Antibody Fv design against an AsnC/Lrp ligand-binding domain protein

The target is a transcription regulator AsnC/Lrp ligand-binding domain-containing protein from Candidatus Woykebacteria, or possibly one domain of it: MVKAIVLIDCRVGKPTAVSSALRELMGHPKGNSSARVLAADSVTGPFDVIAAIESDTLDKIGQFVTDVIQNVDGVLRTETCLCLAA

The starting antibody Fv: VH: EVQLVESGGGVVQPGGSLRLSCAASGFTLSDYAIHWVRQAPGKGLEWVSVIFGEHALKYYADSVKGRFSISRDDSKNSLYLQMNSLRTEDTALYYCAKDTLFYDEDDGGYEEVVGVWGQGTTVTVSS VL: QSVLTQPPSASGTPGQRVTISCSGSSSNGGFNIYNWYQQLPGTAPKLLIYSNNNRPSGVPDRFSGSKSGTSASLAISGLQSEDEADYYCAADLFPIAEVFGGGTKLTVL

Folding the sequences together gives this model.
């Protein structure tokens, strides 16, 4: 499994809506070859929302960020940070 | 009793627009993923679009992206598909379909799957 | 062009066992969860199997599903004339998005 932290910059007034939308995806029990949302939180700092996602390949992480996360209403840009092994 | 009733189908010329409706009863639309799925005459099922959750997350098949728009009106418990720039290959029977949650005590969680279908509304795009 | 490949047709005689295959052909190497739908002539699709091998209430136990690697299979034992229908596999593309196979027309001879 590949795990990533996605740092999300949002339009003014949108961070809570964005984090709530991503947390709704956490409730889906469907296991497939696509990425999953493990956590999504509104935060203080240079970014507005931080999400944790996992998938079985790096390509699927990138596809999920591009096709799902970046299309959430209120998302301006994202930065994807791959998790290193503990 | 869970029911989905589609309407708004008809005949339209290429380049035209049409708005489909799906009236839901027996459940709250915003609690589930609700899909549009189409079937061209004599062909198989093609997933078109979904709307999910309180925040109305939306996804589209590549074949309709930029031309179709899914929406819902929670006060009417109704789902819509706005279809613009219609093409002859959009000719199909359009189904509204709801995800169903199955709790599996052996797995300790819920399974989500498209489980309830309407009867469809026909869209014909021809000159 | 479908990311899920099914044979276009299958056939059997009453009492036989028939299997219908479904394989993932996407660059993702297939899918983990497959669902199956039955569409009787002139009707809406009906959920037959969910999460690879589970039957909803009301589906006879002669219908079974399985998964091996990147492929899924629907088996119908004790074939009956009313089983003549189109059968579709489906899988999740994303957490809430779906993809369907091309369908298999089952003929009961």
């Amino acid at each position: 499994m590949v795990k990533a932290i996605v740092l999300i910059d949002c339009r003014v007034g949108k961070p809570t809506a964005v984090s709530s939308a991503l947390r709704e995806l956490m409730g889906h029990p469907k296991g497939n070859s696509s990425a999953r949302v493990l956590a999504a939180d509104s935060v203080t700092g240079p970014f507005d929302v931080i999400a944790a996602i996992e998938s079985d390949t790096l390509d699927k992480i990138g596809q999920f960020v591009t096709d799902v996360i970046q299309n959430v209403d209120g998302v301006l840009r994202t930065e994807t940070c791959l998790c290193l092994a503990a | 009793e869970v029911q989905l009733v589609e309407s708004g189908g008809g005949v339209v010329q290429p380049g035209g627009s049409l708005r489909l409706s799906c009236a839901a009863s027996g459940f709250t639309l915003s609690d589930y993923a609700i899909h549009w799925v189409r079937q061209a005459p004599g062909k198989g099922l093609e997933w078109v679009s979904v709307i999910f959750g309180e925040h109305a997350l939306k996804y589209y098949a590549d074949s309709v992206k930029g031309r179709f728009s899914i929406s819902r009106d929670d006060s009417k418990n109704s789902l819509y598909l706005q279809m613009n720039s219609l093409r002859t290959e959009d000719t199909a029977l359009y189904y509204c379909a709801k995800d169903t949650l199955f709790y599996d005590e052996d797995d300790g969680g819920y399974e989500e799957v498209v489980g309830v279908w309407g009867q469809g509304t026909t869209v014909t795009v021809s000159s | 062009q479908s990311v899920l490949t099914q044979p276009p047709s299958a056939s059997g005689t009453p009492g036989q066992r028939v299997t219908i295959s479904c394989s993932g052909s996407s660059s993702n190497g297939g899918f983990n969860i497959y669902n199956w739908y039955q569409q009787l002539p002139g009707t809406a699709p009906k959920l037959l199997i969910y999460s690879n091998n589970n039957r909803p209430s009301g589906v006879p136990d002669r219908f079974s599903g399985s998964k091996s690697g990147t492929s899924a299979s629907l088996a119908i034992s004790g074939l009956q004339s009313e089983d003549e229908a189109d059968y579709y596999c489906a899988a999740d593309l994303f957490p809430i998005a779906e993809v369907f196979g091309g369908g298999t027309k089952l003929t009961v001879l």

The site on the target joins two helical stretches, Ser20 to Leu25 and Gln63 to Asn71, with neighbouring Val72 and a loop running from His28 to Ala35. Numbering is sequential along each chain and follows no antibody scheme. All structures and binding effects here are computed rather than measured, and may be mistaken.

1. The mutations are heavy-chain Glu112→Asp and light-chain Phe94→Asn. The glutamate contacts target His28, Pro29 and Lys30, and the phenylalanine lies against target Gln63 and Asp67. The pair is predicted to be helpful and gives the current lead. The shorter aspartate keeps a hydrogen bond to target His28, while the asparagine meets target Val68. A small polar residue may suit this partly polar surface, but neither mutation is tested alone.

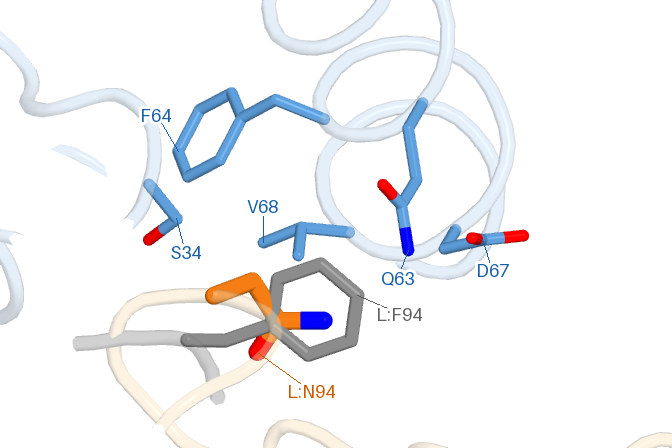
Light-chain Phe94→Asn near target Asp67 and Val68, with the old side chain gray, the new one orange and target residues blue. In every panel, a dashed line is a polar contact in that particular model; only those that persist from model to model count as bonds in the text.

2. Heavy-chain Phe52→Asn, Glu54→Asn and Asp99→Trp replace a ring against target Glu24, Leu25 and His28, an acid near Glu24, and a salt bridge to Lys30. The set is predicted to be very harmful. No reliable binding mode emerges; losing the ring and salt bridge probably outweighs any relief of charge repulsion.

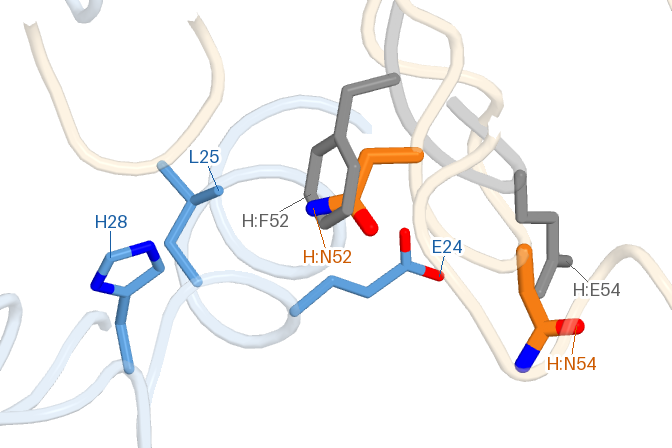
Heavy-chain Phe52→Asn and Glu54→Asn with target Glu24, Leu25 and His28.

3. Heavy-chain Glu111→Tyr accompanies light-chain Ile33→Asp and Pro95→Tyr. The glutamate only grazes the target loop, while the isoleucine touches target Asn32 and the proline target Phe64. Predicted to be helpful, all three are kept. Heavy-chain Tyr111 rests on target Pro29 and Gly31, and light-chain Asp33 hydrogen-bonds to the backbone of target Asn32. Light-chain Tyr95 reaches target Leu25, His28, Ala35 and Phe64 and bonds to the Leu25 backbone, apparently filling space between loop and helices.

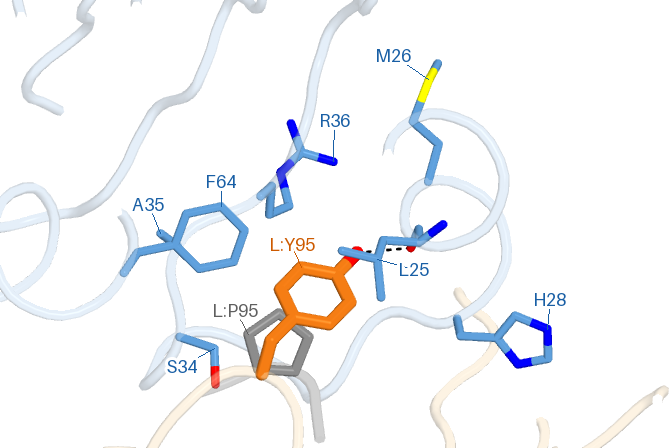
Light-chain Pro95→Tyr among target Leu25, His28, Ala35 and Phe64.

4. This trial combines heavy-chain Phe52→Asp, Gly53→Ile and Tyr110→Asn with light-chain Gly29→Arg. The phenylalanine contacts target Leu25 and His28; the others make little or no contact. The combination is predicted to be severely harmful. The complex cannot be modelled confidently, perhaps because an acid is a poor substitute for a ring beside target Leu25 and Glu24.

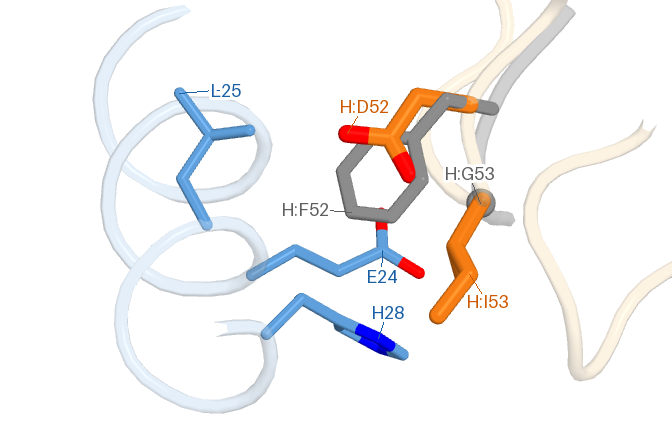
Heavy-chain Phe52→Asp and Gly53→Ile, overlaid on the earlier design's pose, near target Glu24, Leu25 and His28.

5. Heavy-chain His55→Phe and Gly109→Glu come with light-chain Leu93→Asn and Ile96→Val. Only the histidine has steady contacts, with target Ser20, Ala21 and Glu24. The four are predicted to be helpful and enter the current lead. The phenylalanine keeps the packing and backbone hydrogen bond but gives up the side-chain bond to target Glu24, and the valine reaches target Val68. Nonpolar contact with both helices may explain the gain.

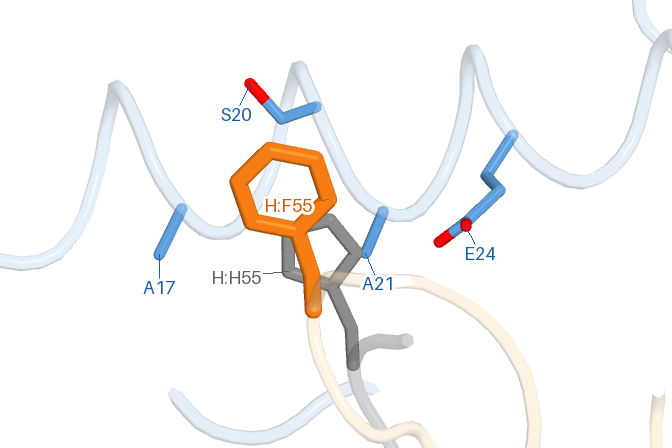
Heavy-chain His55→Phe beside target Ser20, Ala21 and Glu24.

6. Heavy-chain Leu101→Pro alters a contact with target Pro29, and light-chain Asn32→Asp a residue whose backbone bonds to target Asn32. Together they are predicted to be strongly harmful. The backbone bond survives, but the proline meets target His28 instead, and light-chain Tyr95 stops packing there. Proline may distort the heavy-chain CDR3 loop.

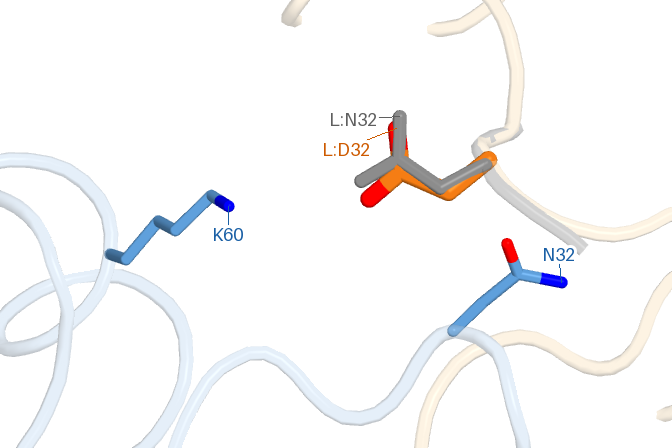
Light-chain Asn32→Asp with target Asn32 and Lys60.

7. Heavy-chain Ser30→Thr is tried with light-chain Phe31→Leu and Ala91→Arg. The serine brushes target Glu24, and the phenylalanine lies on target Asn32, which the alanine just reaches. The prediction is that this is very harmful. No dependable structure shows why, though arginine may not fit in an alanine's space.

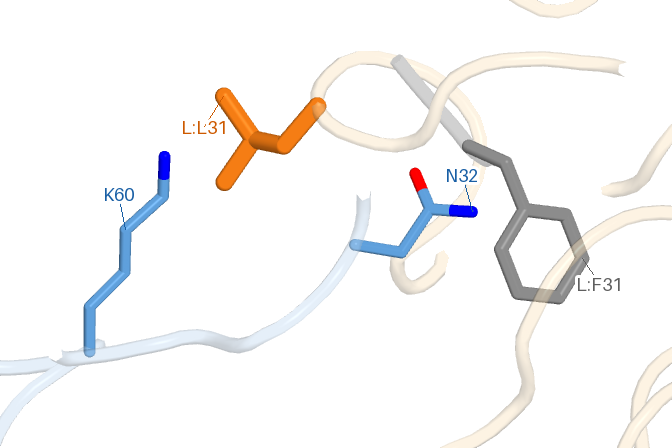
Light-chain Phe31→Leu, overlaid on the earlier design's pose, near target Asn32 and Lys60.

8. Light-chain Phe31→Tyr, Tyr95→Arg and Val96→Ile change residues touching, respectively, target Asn32, the patch around Leu25, His28, Lys30 and Phe64, and Val68. The trio is predicted to be highly harmful. The two conservative replacements keep their partners. The arginine bonds to target backbone but loses most of the ring's packing, and light-chain Glu98 loses its salt bridge to target Lys30; both losses plausibly contribute.

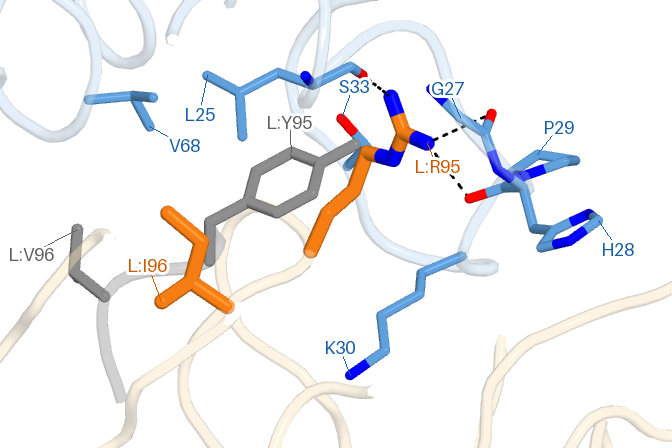
Light-chain Tyr95→Arg and Val96→Ile with target Leu25, His28, Lys30 and Val68.

9. The mutations are heavy-chain Ser30→Tyr and Leu57→Phe, plus light-chain Asn94→Gln and Val96→Arg. On the target, the serine skims Glu24, the leucine touches Ala21 and Val72, the asparagine bonds to Ser33 and Ser34, and the valine meets Val68. They are predicted to be very harmful. The antibody's placement becomes uncertain, and since every side chain grows, crowding is a possible cause.

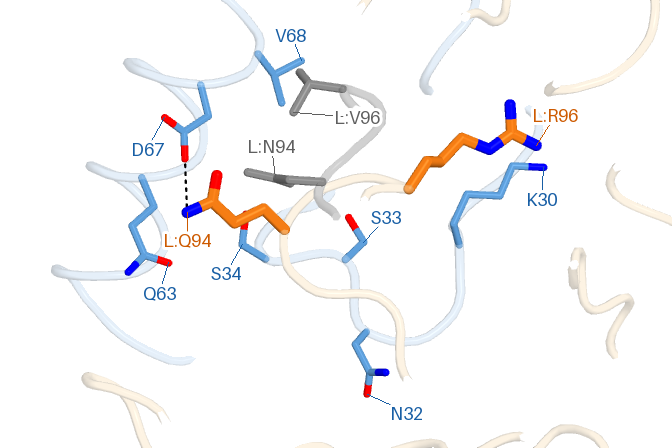
Light-chain Asn94→Gln and Val96→Arg near target Ser33, Ser34 and Val68.

10. Heavy-chain Asp107→Ser, at a position without steady contact, joins light-chain Phe31→Tyr and Asn32→Asp, both at residues touching target Asn32. This combination is predicted to be helpful and is carried forward. Those contacts persist, heavy-chain Tyr59 bonds to the backbone of target Val68, and light-chain Tyr95 and Val96 add packing on that helix. The contacts single out no cause, but the result suggests that these light-chain mutations were not the main problem in trials 6 and 8.

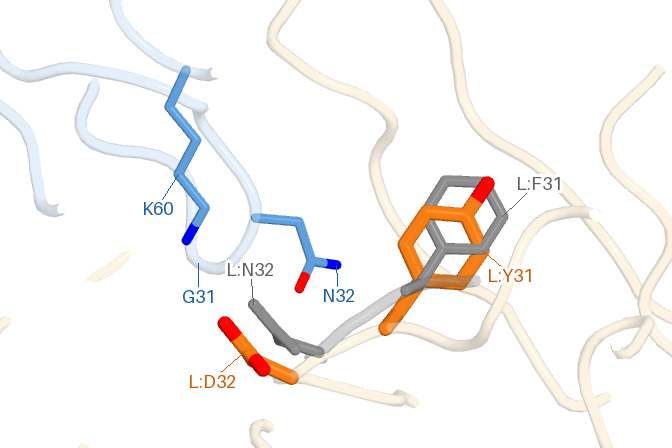
Light-chain Asn32→Asp and Phe31→Tyr with target Gly31, Asn32 and Lys60.

11. Heavy-chain Tyr32→His, Tyr110→Asp and Val114→Ile affect two rings that graze target His28 and Pro29, and a valine without steady contact. The set is predicted to be severely harmful. No trustworthy complex results, and such faint original contacts do not explain the loss.

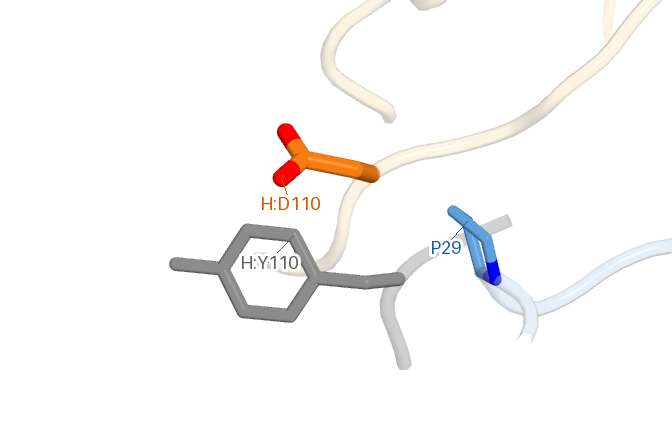
Heavy-chain Tyr110→Asp near target Pro29.

12. Of the residues replaced by heavy-chain Ile34→Val, Phe52→Arg and Val114→Ile, only the phenylalanine steadily touches the target, at His28. These mutations are predicted to be strongly harmful. The arginine sits close to target Lys30, so repulsion probably compounds the loss of the ring.

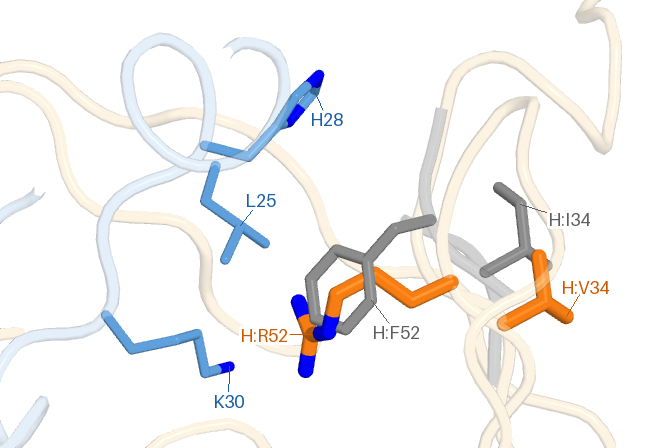
Heavy-chain Phe52→Arg and Ile34→Val with target Leu25, His28 and Lys30.

13. Heavy-chain Tyr110→Asp is paired with light-chain Gly29→Ser. The tyrosine just reaches target Pro29, and the glycine has no steady partner. The pair is predicted to be very harmful. Contacts hardly change, apart from heavy-chain Phe52 trading target His28 for Leu25, so the cause may lie in the shape of the antibody's loops.

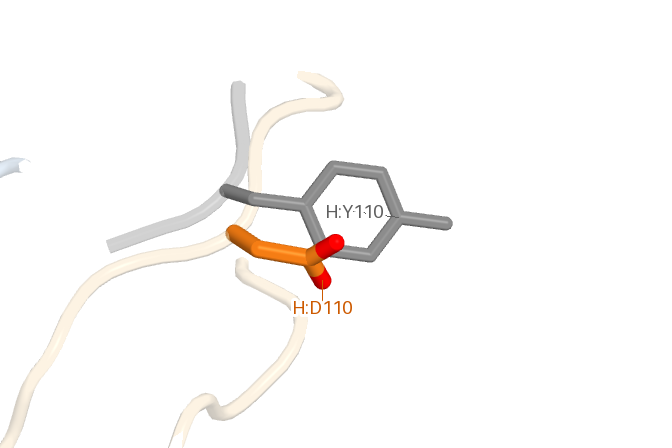
Heavy-chain Tyr110→Asp, with no target residue close enough to draw.

14. Heavy-chain Phe52→Arg, Tyr59→Thr and Tyr110→Asp replace rings that contact target His28, bond to the Val68 backbone and brush Pro29. The change is predicted to be highly harmful. Although the aspartate lies against target Pro29, the arginine and threonine scarcely reach the target, and heavy-chain Phe55 lets go of target Glu24. The hold on the helices appears to loosen.

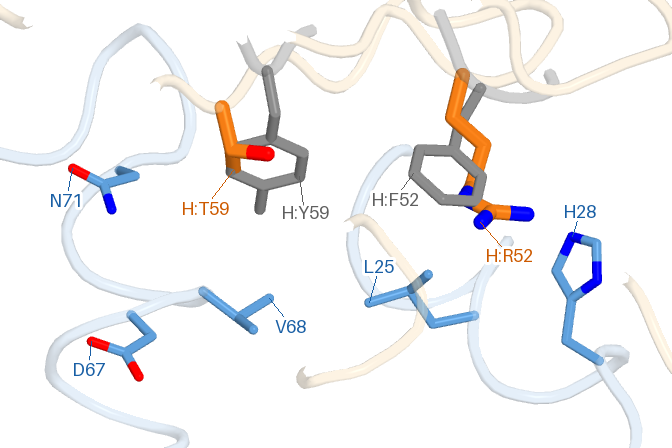
Heavy-chain Phe52→Arg and Tyr59→Thr near target His28, Asp67 and Val68.

15. Heavy-chain Leu57→Val shortens a residue on target Leu25 and Val72, while light-chain Asp92→Ser replaces one hydrogen-bonded to target Gly31 and Asn32. This is predicted to be very harmful. The valine touches target Ala21 instead, and the serine hydrogen-bonds only through its backbone. Both side chains may be too short for their former partners.

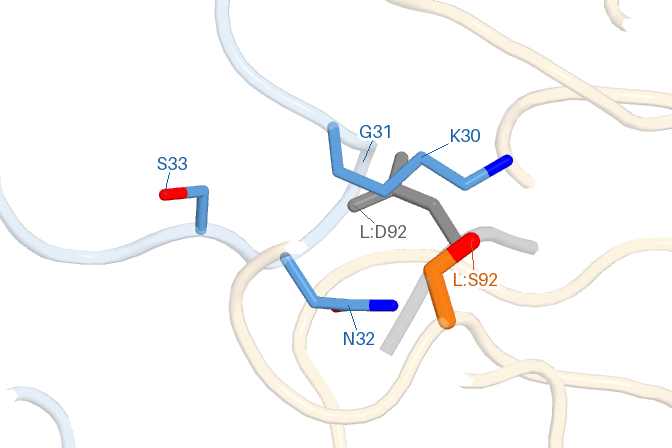
Light-chain Asp92→Ser beside target Lys30, Gly31 and Asn32.

16. Heavy-chain Ala33→Arg and Asp112→Ser accompany light-chain Tyr31→Asn and Asn94→Ser. On the target, the alanine grazes His28, the aspartate bonds to it, the tyrosine covers Asn32 and the asparagine bonds to Ser34. The four are predicted to be severely harmful. The antibody shifts, and although the arginine engages target His28, neither serine keeps its predecessor's side-chain hydrogen bonds, which may have held the loop in register.

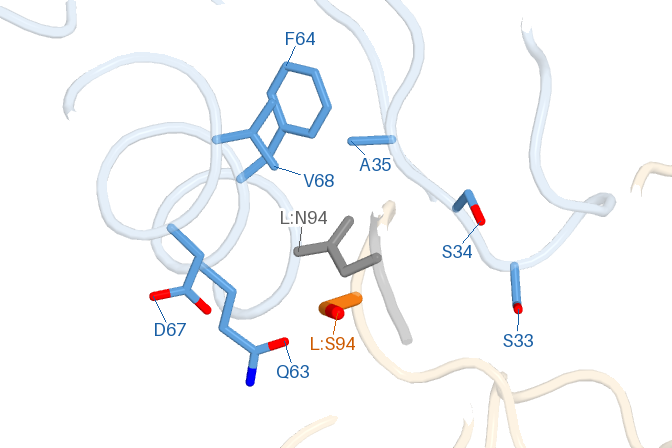
Light-chain Asn94→Ser with target Ser33, Ser34 and Val68.

17. Heavy-chain Tyr59→Gln and Leu101→Gln come with light-chain Tyr95→Arg. The old residues contact target Val68, Pro29 and the patch around Leu25 and Phe64, respectively. The set is predicted to be strongly harmful. The binding mode moves: the glutamines bond to target backbone and the arginine forms a salt bridge with target Asp67. These polar contacts seem unable to replace the lost nonpolar packing.

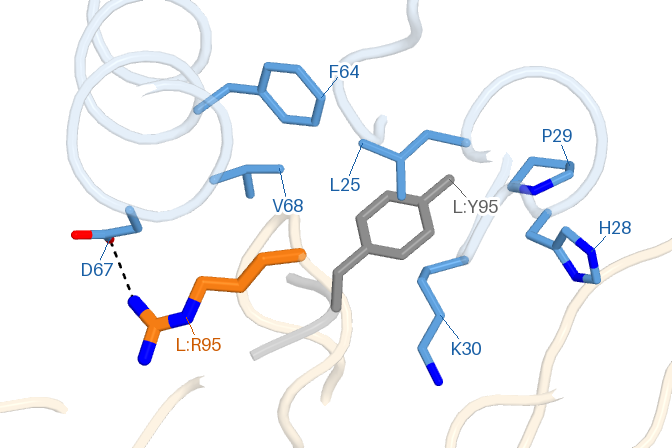
Light-chain Tyr95→Arg among target Leu25, His28, Phe64 and Asp67.

18. Heavy-chain Phe55→Ser and Tyr110→Gly are combined with light-chain Asn94→Thr. The phenylalanine lies along target Ser20, Ala21 and Glu24, the tyrosine skims target Pro29, and the asparagine bonds to target Ser34. Together they are predicted to be very harmful. No convincing complex forms, possibly because of lost helix packing and a more flexible heavy-chain loop.

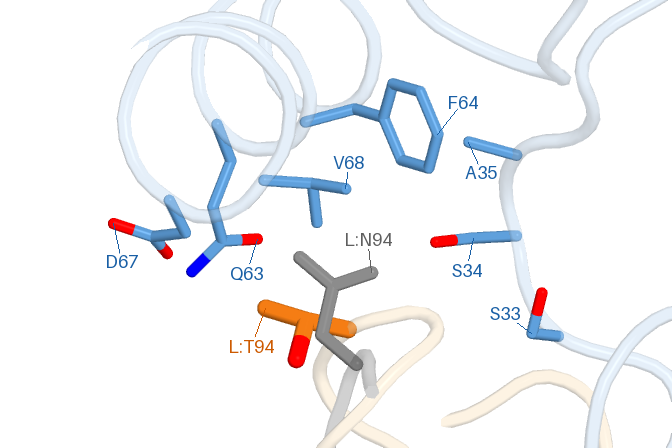
Light-chain Asn94→Thr near target Ser33, Ser34 and Val68.

The best design comes from trial 10, includes the mutations of trials 1, 3 and 5, and is predicted to be far better than the start: VH: EVQLVESGGGVVQPGGSLRLSCAASGFTLSDYAIHWVRQAPGKGLEWVSVIFGEFALKYYADSVKGRFSISRDDSKNSLYLQMNSLRTEDTALYYCAKDTLFYDEDSGEYYDVVGVWGQGTTVTVSS VL: QSVLTQPPSASGTPGQRVTISCSGSSSNGGYDDYNWYQQLPGTAPKLLIYSNNNRPSGVPDRFSGSKSGTSASLAISGLQSEDEADYYCAADNNYVAEVFGGGTKLTVL

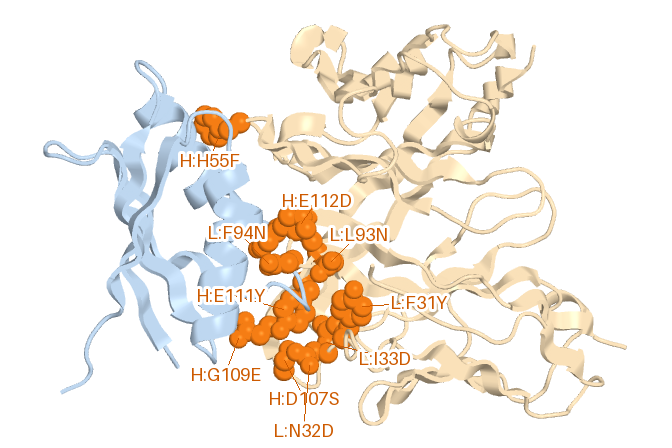
The final complex, with the target pale blue, the antibody pale orange and side chains that differ from the start as orange spheres.

The predictions favor a binder that surrounds the target loop with acids and hydrogen-bonding groups. Heavy-chain Asp99 and light-chain Glu98 pair with target Lys30, and heavy-chain Asp112 bonds to target His28. Light-chain Asp92 holds target Gly31 and Asn32, while light-chain Asn94 holds target Ser34.

They also favor aromatic and nonpolar packing around that polar centre. Light-chain Tyr95 bridges loop and helices, and heavy-chain Phe52, Leu101 and Tyr111 cover target His28 and Pro29. Heavy-chain Phe55 and Leu57 and light-chain Val96 lie on the helices.

Because mutations always come in groups, what to avoid is inferred. The predictions disfavor polar or charged residues at heavy-chain 52, arginine at light-chain 95, and trimming the loop-binding side chains to serine. They also favor keeping heavy-chain Tyr110: it hardly contacts the target, yet every variant without it fares far worse.